# Tuning an antibody against a Paenibacillus metallophosphoesterase

The target is a metallophosphoesterase from Paenibacillus: MTHSLKLTVVQSFNYIASDMNGERVLLCVDSGKYYNLGAIGTVIWDHMEKPVTVGSIVQSLLDQYEVDRPSCEAEVFAFLARLSEERLIRFGV

The starting antibody Fv, numbered sequentially along each chain: VH: EVQLVQSGAEVKKPGASVKVSCKASGYDIILFPLHWVRQAPGQGLEWIGGIIPILDTIKYRRKFQGRVTMTADTSTSTVYMELSSLRSEDTAVYYCTRRTSSFMLNQTSYWGQGTLVTVSS VL: DVQVTQSPSSLSASVGDRVTITCRSSQSISSLKRFTYLSWYLHKPGKAPQLLIYGISNRASGVPDRFSGSGSGTDFTLTISSLQPEDFATYYCLQSSPYTGTFGQGTKVEIK

The two are predicted to dock like this:
């Protein structure tokens, strides 16, 4: 039940990507909507080219940024949930 | 679409408790922080507390510590805020709000419609 | 125990005026080193608050260009470059994290 950090996540194929000054912009193919991932969101996105655990993403950010773990976990989950709502990523094993 | 629908208005006597519900649709409540905010008549917005269900984390503003309890029921997609030992100054409109990640640009916010709680003798 | 103070508490202005509202936090905010955020909200009676600015300077979705945010450290500013009839409301800054929040006391913008 509390193993949420062991959940795996990977990019779906439902997008067209571009790079705008180091920030990823995604076009969702199904909806035609654009998503600017921002600087930190781009870092997270690039980690998901292959299946990766949420915990591994969190640890990578903790290594790069001065941020407390609970805040990092909360923001990563909220970001991934937002992408999942748009079917830009998949959670799985 | 994301919606937050709160329970209806309540009239309470001093010393009682009130439990306000916030039913979410269009997203999984376990994944997002949800906060409670109130506004008393003639006053500004006041943060009460927040809950992050997937992390089993709850935080309350110090002035409410000991009087407020927040819970989440993921099976019904509902978050609750209970405020006990009510006083007249607790008369307010109470809001739930979903906070989204600040990593992605072009953000928006989602708020419940508000619940009026009136505390009168 | 973060404290957030807004100035002014209220102001009177006319359509077309430039309006500036300031916000001071008791704790310094470093956006690059912490996930602690400074936001601005608009609130009208009978409606839920509306997000205007997040992350100090980013406009929320659908917010007009006349709204801008700036600041660093402990001092932050919301600017409305040319006030419109729909902008008469109370404005709040919020210092927050995923777990916590502290609103300023609000600035009421009234029609002159």
């Amino acid at each position: 039940m509390t193993h949420s950090l062991k959940l795996t996540v990977v990019q779906s194929f439902n997008y067209i990507a571009s790079d705008m000054n180091g920030e990823r912009v995604l076009l969702c193919v199904d909806s035609g909507k654009y998503y600017n991932l921002g600087a930190i969101g781009t870092v997270i996105w690039d980690h998901m080219e292959k299946p990766v655990t949420v915990g591994s993403i969190v640890q990578s950010l903790l290594d790069q940024y001065e941020v407390d773990r609970p805040s990092c976990e909360a923001e990563v989950f909220a970001f991934l949930a937002r992408l999942s709502e748009e079917r830009l990523i998949r959670f799985g094993v | 679409e994301v919606q937050l629908v709160q329970s209806g208005a309540e009239v309470k006597k001093p010393g009682a408790s009130v439990k306000v519900s916030c039913k979410a649709s269009g997203y999984d409540i376990i994944l997002f922080p949800l906060h409670w905010v109130r506004q008393a008549p003639g006053q500004g917005l006041e943060w009460i507390g927040g809950i992050i269900p997937i992390l089993d984390t709850i935080k309350y503003r110090r002035k409410f510590q000991g009087r407020v309890t927040m819970t989440a029921d993921t099976s019904t997609s509902t978050v609750y805020m209970e405020l006990s030992s009510l006083r007249s100054e607790d008369t307010a409109v109470y809001y739930c709000t979903r906070r989204t990640s600040s990593f992605m640009l072009n953000q928006t916010s989602y708020w419940g419609q508000g619940t009026l709680v009136t505390v009168s003798s | 125990d973060v404290q957030v103070t807004q100035s002014p508490s209220s102001l009177s202005a006319s359509v077309g005026d430039r309006v500036t509202i300031t916000c001071r936090s008791s704790q310094s905010i470093s956006s690059l080193k912490r996930f602690t955020y400074l936001s601005w909200y608009l609130h009208k009676p009978g409606k839920a608050p509306q997000l205007l600015i997040y992350g100090i300077s980013n406009r929320a979705s659908g917010v007009p260009d006349r709204f801008s945010g700036s600041g660093s450290g402990t001092d932050f500013t919301l600017t409305i470059s040319s006030l419109q009839p729909e902008d008469f409301a109370t404005y709040y800054c919020l210092q927050s994290s995923p777990y916590t929040g502290t609103f300023g006391q609000g600035t009421k913008v009234e029609i002159k």

Every structure and binding effect described here is a computational prediction, and none is a laboratory measurement.

## CDR-H3 and CDR-L1

Which binds the target more tightly, the VH Thr100Asp + VL Phe35Ala mutant or the starting antibody?

Prediction: The mutant, which becomes the parent sequence for the next comparison. VH Thr100 has no lasting contact with the target, whereas the negatively charged Asp forms a salt bridge with target Arg82. VL Phe35 rests against target Ile40, Val67, Cys72 and Glu75, while the much smaller Ala only grazes Val67 and Ser71. The new charge pair is a plausible source of the gain, but neither change is tested alone.

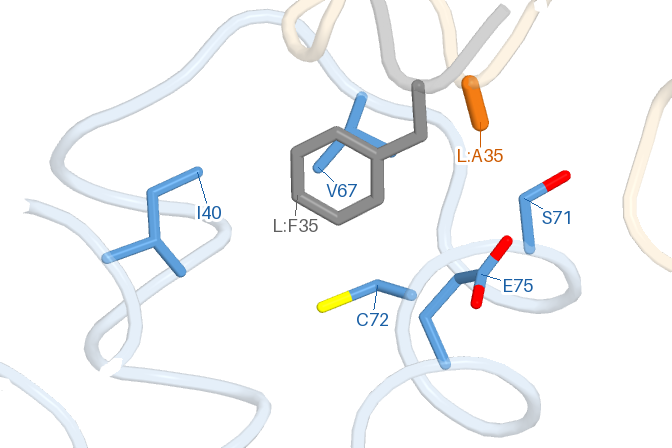
VL Phe35Ala, with the old side chain in gray, the new one in orange and target Ile40, Val67, Ser71, Cys72 and Glu75 in blue. These views use one predicted model apiece and draw its polar contacts as dashes; a bond that most other predictions lack is treated as absent in the text.

How would VH Arg98Tyr change the interaction with the target?

Prediction: It would weaken it, so the parent sequence stays. VH Arg98 sits near a like charge, target Arg82, but also forms a salt bridge with target Glu85. Tyr removes both interactions and hydrogen bonds to the backbone of target Ala78. The bridge seems to be worth more than the repulsion costs.

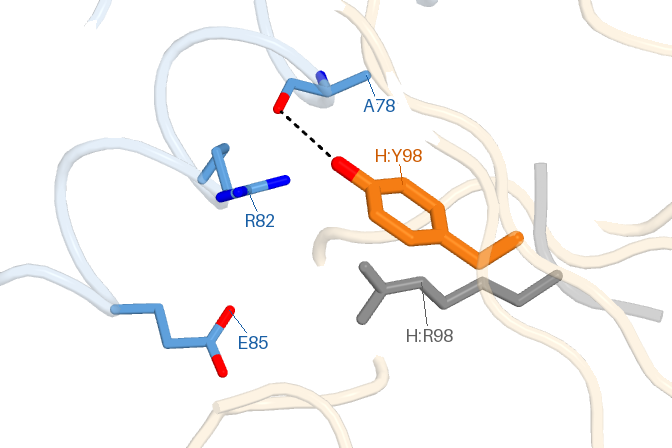
VH Arg98Tyr beside target Ala78, Arg82 and Glu85.

## CDR-H2 along the target helix

Does the VH Leu55Met mutant lose or gain affinity relative to the parent sequence?

Prediction: Neither, and Leu is kept. VH Leu55 lies against target Glu73, Ala74 and Phe77. Met holds on to the first two and trades Phe77 for Pro70, apparently an even exchange between hydrophobic side chains of similar size.

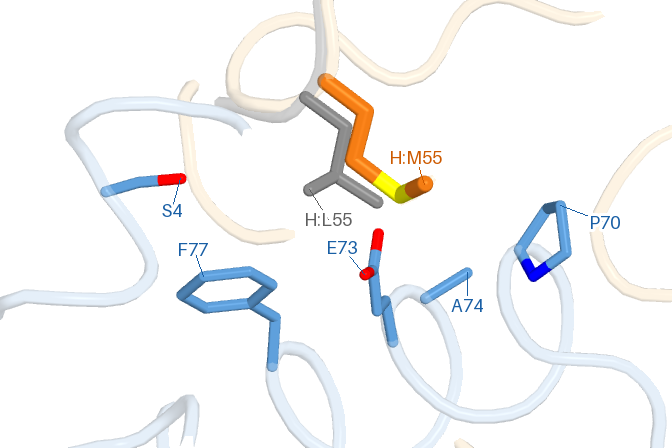
VH Leu55Met with target Pro70, Glu73, Ala74 and Phe77.

Would the VH Ile52Leu + VH Leu55Tyr mutant bind more weakly than the parent sequence, or more strongly?

Prediction: Far more weakly, and both changes are dropped. Leu at VH 52 settles onto target Ala74, which Ile only brushes. Tyr at VH 55 keeps target Glu73 and Phe77 but loses Ala74. A bulky ring or the altered branching may fit poorly against the helix, though these modest contact shifts hardly explain so large a loss.

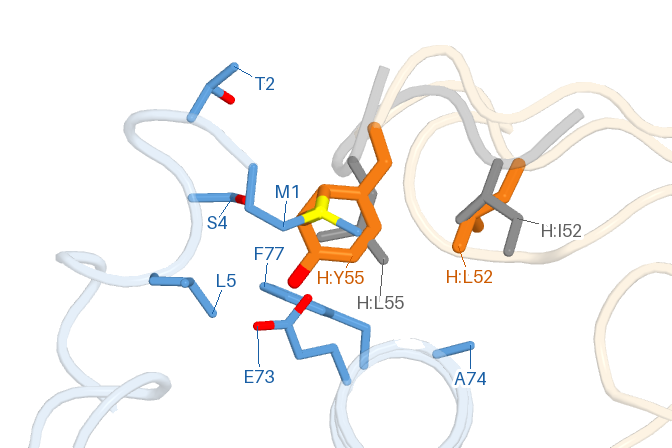
VH Ile52Leu + VH Leu55Tyr near target Ser4, Glu73, Ala74 and Phe77.

## CDR-H3 and its neighbors, from Glu75 to Glu85 of the target

Compare the VH Ser101Pro mutant with the parent sequence: which binds more tightly?

Prediction: The parent sequence, which is retained. VH Ser101 hydrogen bonds to both the backbone and the side chain of target Glu75. Pro still touches target Ala78 and Phe79 and adds Arg82, but it has neither a hydroxyl nor a backbone NH to donate. Losing those hydrogen bonds probably outweighs the extra packing.

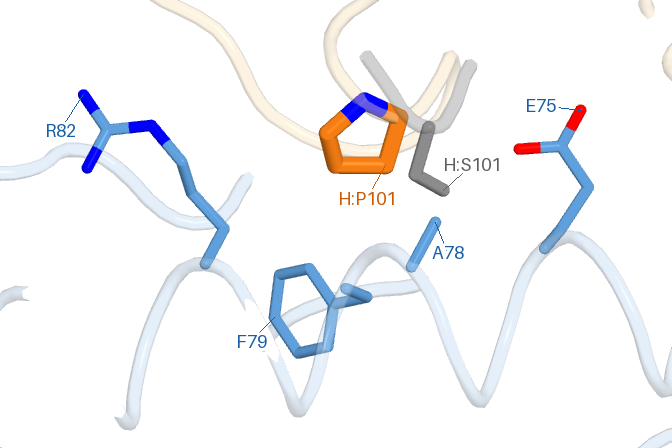
VH Ser101Pro among target Glu75, Ala78, Phe79 and Arg82.

What would VH Ile54Leu + VH Phe103Val do to the interaction?

Prediction: It would weaken it severely, and the mutant is discarded. In the parent sequence, VH Ile54 contacts target Ser4 and Phe77, and VH Phe103 nestles among target Ile40, Ile44, Glu75, Val76 and Phe79. The mutant cannot be placed reliably on the target, so its contacts are unknown. Val is plausibly too short for that largely hydrophobic pocket, although Ile54Leu may share the blame.

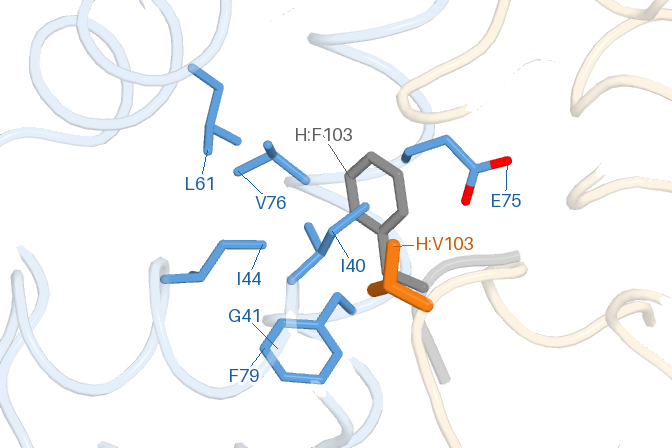
VH Phe103Val with target Ile40, Ile44, Glu75, Val76 and Phe79.

Is affinity gained or lost with VH Met104Phe?

Prediction: It is lost, so Met stays. VH Met104 lies against target Phe79 and Arg82. Phe keeps Phe79 but leaves Arg82 for target Ile40, Gly41, Ile44 and Glu75, much of the surface that VH Phe103 already uses. VH Ser101 also loses its hydrogen bond to the target Glu75 backbone, suggesting that the rigid ring disturbs how the loop sits.

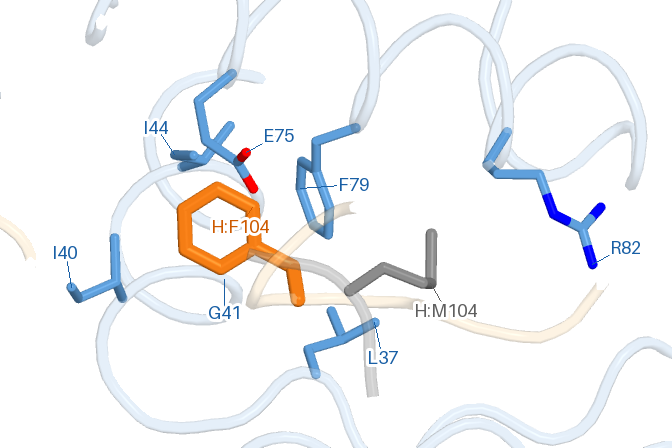
VH Met104Phe near target Ile40, Gly41, Ile44, Glu75, Phe79 and Arg82.

Would binding be weaker or stronger with VH Arg98Glu?

Prediction: Much weaker, and the parent sequence stands. Glu could in principle pair with target Arg82, but it replaces the salt bridge to target Glu85 with a like charge, and no dependable bound structure emerges. Together with the Tyr mutant, this suggests that VH 98 needs its positive charge.

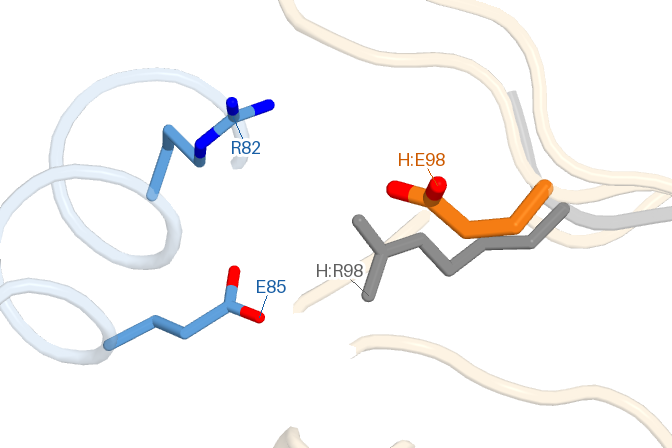
VH Arg98Glu with target Arg82 and Glu85.

## CDR-L3 and the adjoining CDR-H3

Between the VH Arg99Gly + VL Pro98Ser mutant and the parent sequence, which is the tighter binder?

Prediction: The parent sequence by a wide margin, so neither change is kept. VH Arg99 forms a salt bridge with target Glu75, and VL Pro98 sits against target Ser71, Ala74 and Glu75. The mutant's position on the target is too uncertain to read contacts from. Both changes could loosen their loops as well as remove contacts, and their effects cannot be separated.

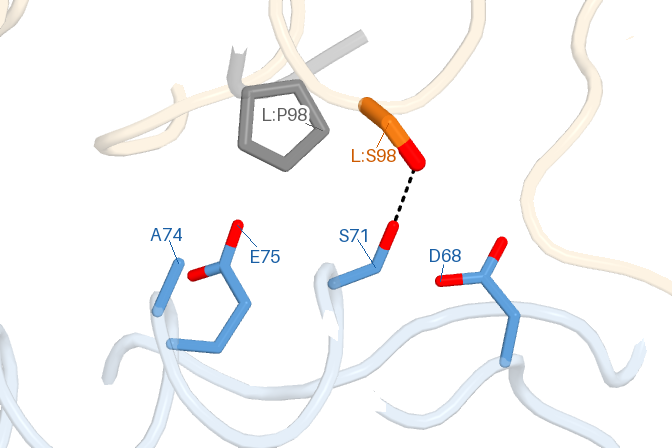
VL Pro98Ser beside target Asp68, Ser71, Ala74 and Glu75.

How would VL Tyr99Phe affect the interaction?

Prediction: It would strengthen it, and the change joins the parent sequence. VL Tyr99 hydrogen bonds to the backbone of target Pro70 and touches Pro70 and Ala74. Phe gives up that bond and lies against Pro70 and Ser71, so the hydroxyl may not repay the cost of shedding its water. The bridge from VH Arg99 to target Glu75 also disappears, but it does so in neutral and weaker mutants too, making it a poor guide to the outcome.

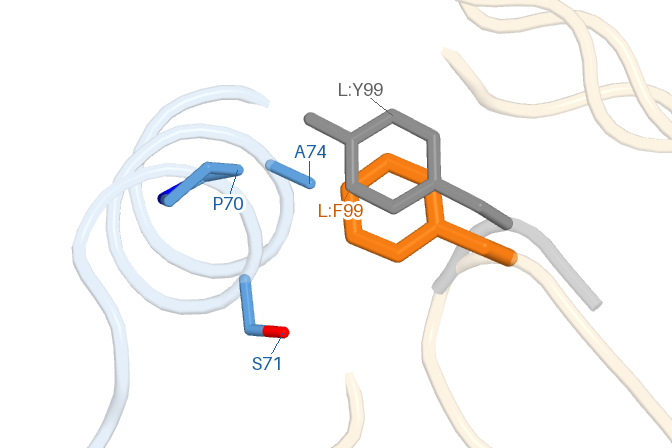
VL Tyr99Phe with target Pro70, Ser71 and Ala74.

## The tips of CDR-H3 and CDR-H2

With VL Phe99 in place, does VH Met104Phe lose or gain affinity?

Prediction: It loses affinity and is set aside. This time the ring contacts target Leu37 and Phe79, again giving up Met's contact with Arg82, while neighboring VH Leu105 loses its hold on target Leu37. The ring appears to compete with its own loop for the target's surface.

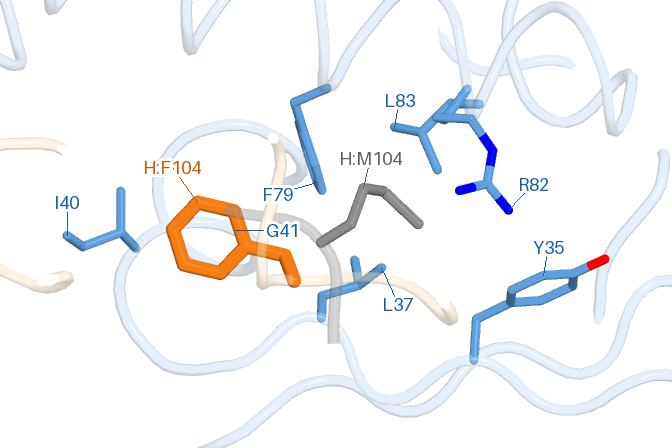
VH Met104Phe among target Tyr35, Leu37, Phe79, Arg82 and Leu83.

Would the VH Leu55Val + VH Phe103Tyr mutant be a weaker or a stronger binder than the parent sequence?

Prediction: Stronger, most likely, and both changes carry forward. The shorter Val at VH 55 keeps target Glu73 and Phe77 but no longer reaches Ala74. Tyr at VH 103 keeps target Ile40, Glu75, Val76 and Phe79 but loses Ile44. Those lost contacts do not explain the gain, and this pair alone cannot show which change is responsible.

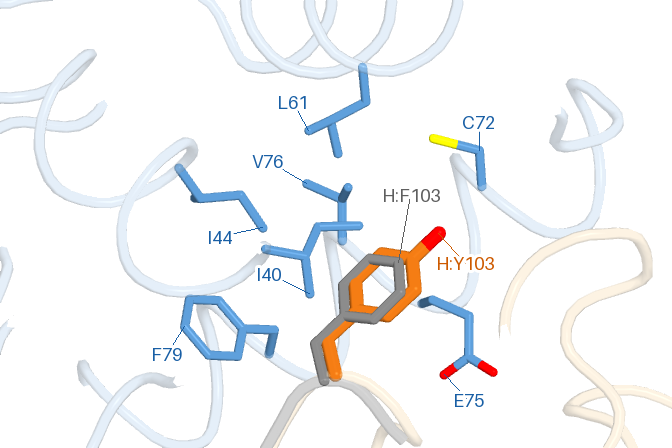
VH Phe103Tyr with target Ile40, Ile44, Cys72, Glu75, Val76 and Phe79.

Compare the VH Tyr103Phe mutant with this parent sequence: which holds the target more tightly?

Prediction: The parent sequence does, so Tyr remains. Phe regains target Ile44 and keeps the ring's other contacts, yet fares worse. This isolates the hydroxyl as useful. It may suit the polar edge of the pocket near target Glu75, though no specific hydrogen bond accounts for the preference.

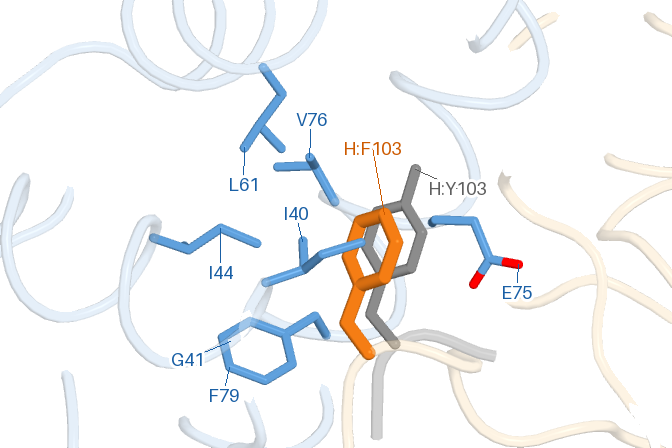
VH Tyr103Phe near target Ile40, Ile44, Glu75, Val76 and Phe79.

How would VH Tyr103Phe + VH Met104Phe alter binding?

Prediction: They would weaken it sharply, leaving the parent sequence unchanged. Phe at VH 103 again picks up target Ile44. Phe at VH 104 keeps Met's partners, target Phe79 and Arg82, and adds Tyr35 and Leu83. Each change is unfavorable alone, and their costs seem to accumulate despite the wider contact.

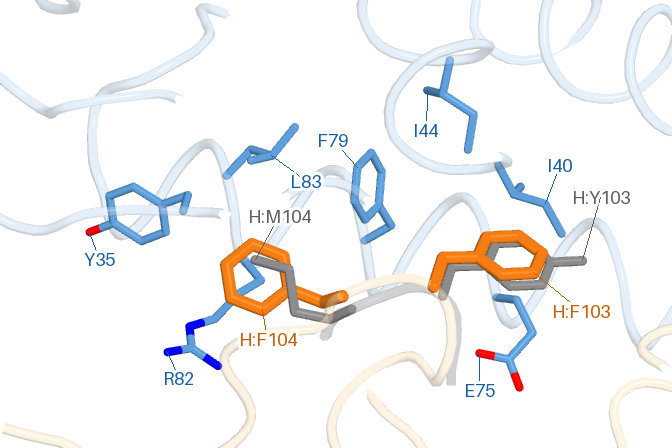
VH Tyr103Phe + VH Met104Phe with target Tyr35, Ile44, Phe79, Arg82 and Leu83.

Does VH Val55Leu raise or lower affinity relative to the parent sequence?

Prediction: It raises it, and Leu returns to the parent sequence. The longer side chain recovers target Ala74 while keeping Glu73 and Phe77, probably covering the helix surface more fully. This also points to VH Tyr103 as the source of the earlier paired gain, achieved in spite of Val.

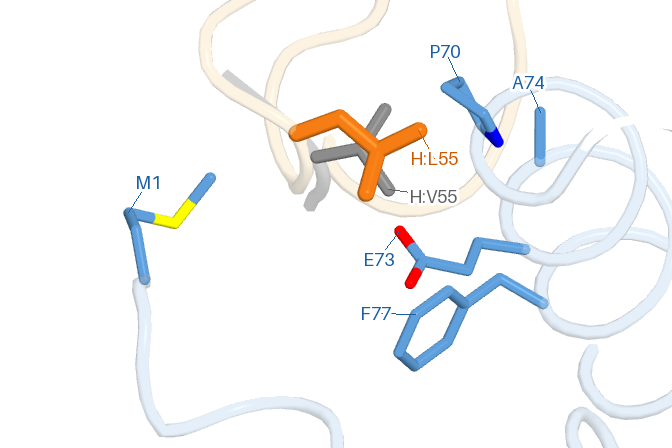
VH Val55Leu beside target Pro70, Glu73, Ala74 and Phe77.

## CDR-L1 and the far side of CDR-H3

Would VH Met104Phe + VL Ala35Phe make binding weaker or stronger?

Prediction: Far weaker, and neither change is adopted. Phe at VH 104 extends beyond target Phe79 and Arg82 to Tyr35, Leu83 and Glu86. Phe at VL 35 adds target Val67, Cys72 and Glu75 to Ala's contact with Ser71. Meanwhile VH Tyr103 loses target Glu75 and Val76, so the added rings may crowd it out of position.

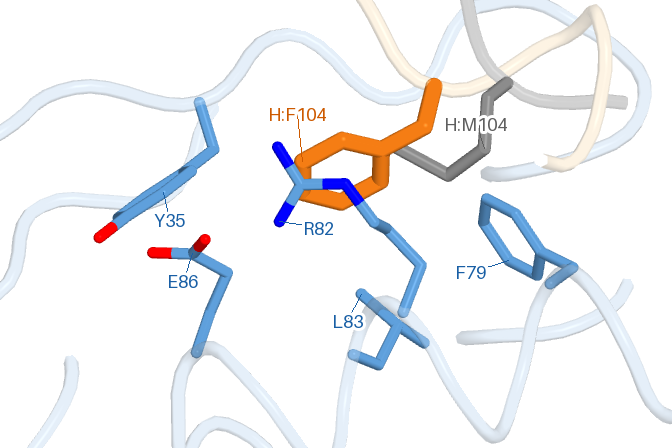
VH Met104Phe with target Tyr35, Phe79, Arg82, Leu83 and Glu86.

Which binds more tightly, the VH Met104Phe + VH Leu105Arg mutant or the parent sequence?

Prediction: The parent sequence, and it stays. Phe at VH 104 adds target Tyr35, Leu37 and Leu83 to Met's contacts. VH Leu105 lies along target Asn36, Leu37 and Gly38; Arg loses Leu37 but gains a salt bridge with target Glu23 and a backbone hydrogen bond with Asn36. The contacts look richer and do not explain the loss. Since Met104Phe is unfavorable by itself, the effect of Arg remains open.

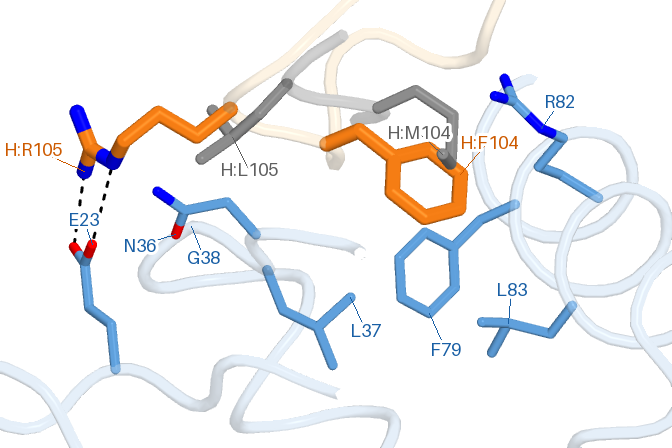
VH Met104Phe + VH Leu105Arg near target Glu23, Asn36, Leu37, Gly38, Phe79 and Leu83.

## The whole interface

The best design carries VH Thr100Asp + VH Phe103Tyr + VL Phe35Ala + VL Tyr99Phe and is predicted to bind far better than the starting antibody, with a confidently modelled interface.

Its sequence is: VH: EVQLVQSGAEVKKPGASVKVSCKASGYDIILFPLHWVRQAPGQGLEWIGGIIPILDTIKYRRKFQGRVTMTADTSTSTVYMELSSLRSEDTAVYYCTRRDSSYMLNQTSYWGQGTLVTVSS VL: DVQVTQSPSSLSASVGDRVTITCRSSQSISSLKRATYLSWYLHKPGKAPQLLIYGISNRASGVPDRFSGSGSGTDFTLTISSLQPEDFATYYCLQSSPFTGTFGQGTKVEIK

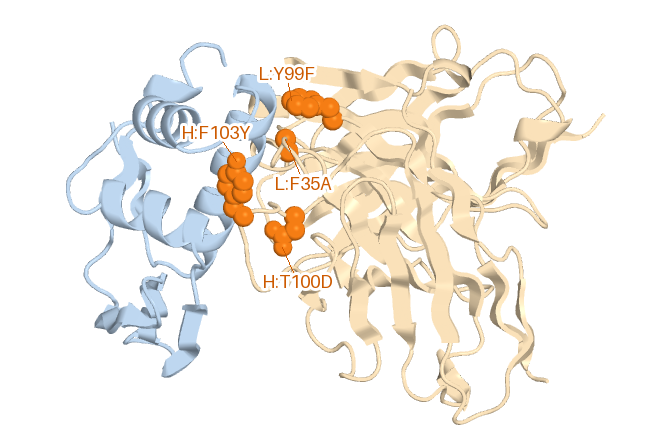
The final complex, with the target in pale blue, the antibody in pale orange and the side chains that differ from the start as orange spheres.

The predictions favor a binder that grips the target helix from Pro70 to Glu85, mainly through CDR-H3. On the polar side, they favor Arg at VH 98 facing target Glu85 and a small hydrogen bond donor, Ser, at VH 101 facing target Glu75. The best design also pairs VH Arg99 with target Glu75 and VH Asp100 with target Arg82, though neither position is tested in isolation.

For packing, the predictions favor Tyr over Phe at VH 103, in the pocket formed by target Ile40, Val76 and Phe79, but Phe over Tyr at VL 99, against target Pro70. Flexible Met suits VH 104, and a medium-sized hydrophobic residue, Leu or Met, suits VH 55 better than a shorter one appears to. Support for Ala at VL 35, Pro at VL 98 and Ile at VH 52 and 54 comes only from paired changes.

The predictions argue against removing or reversing the charge at VH 98, placing Pro at VH 101, shortening VH 55 to Val or putting Phe at VH 104, and probably against shrinking the ring at VH 103. Extra bulk that touches more of this target often lowers predicted affinity, so a new contact is best judged alongside what it does to its neighbors.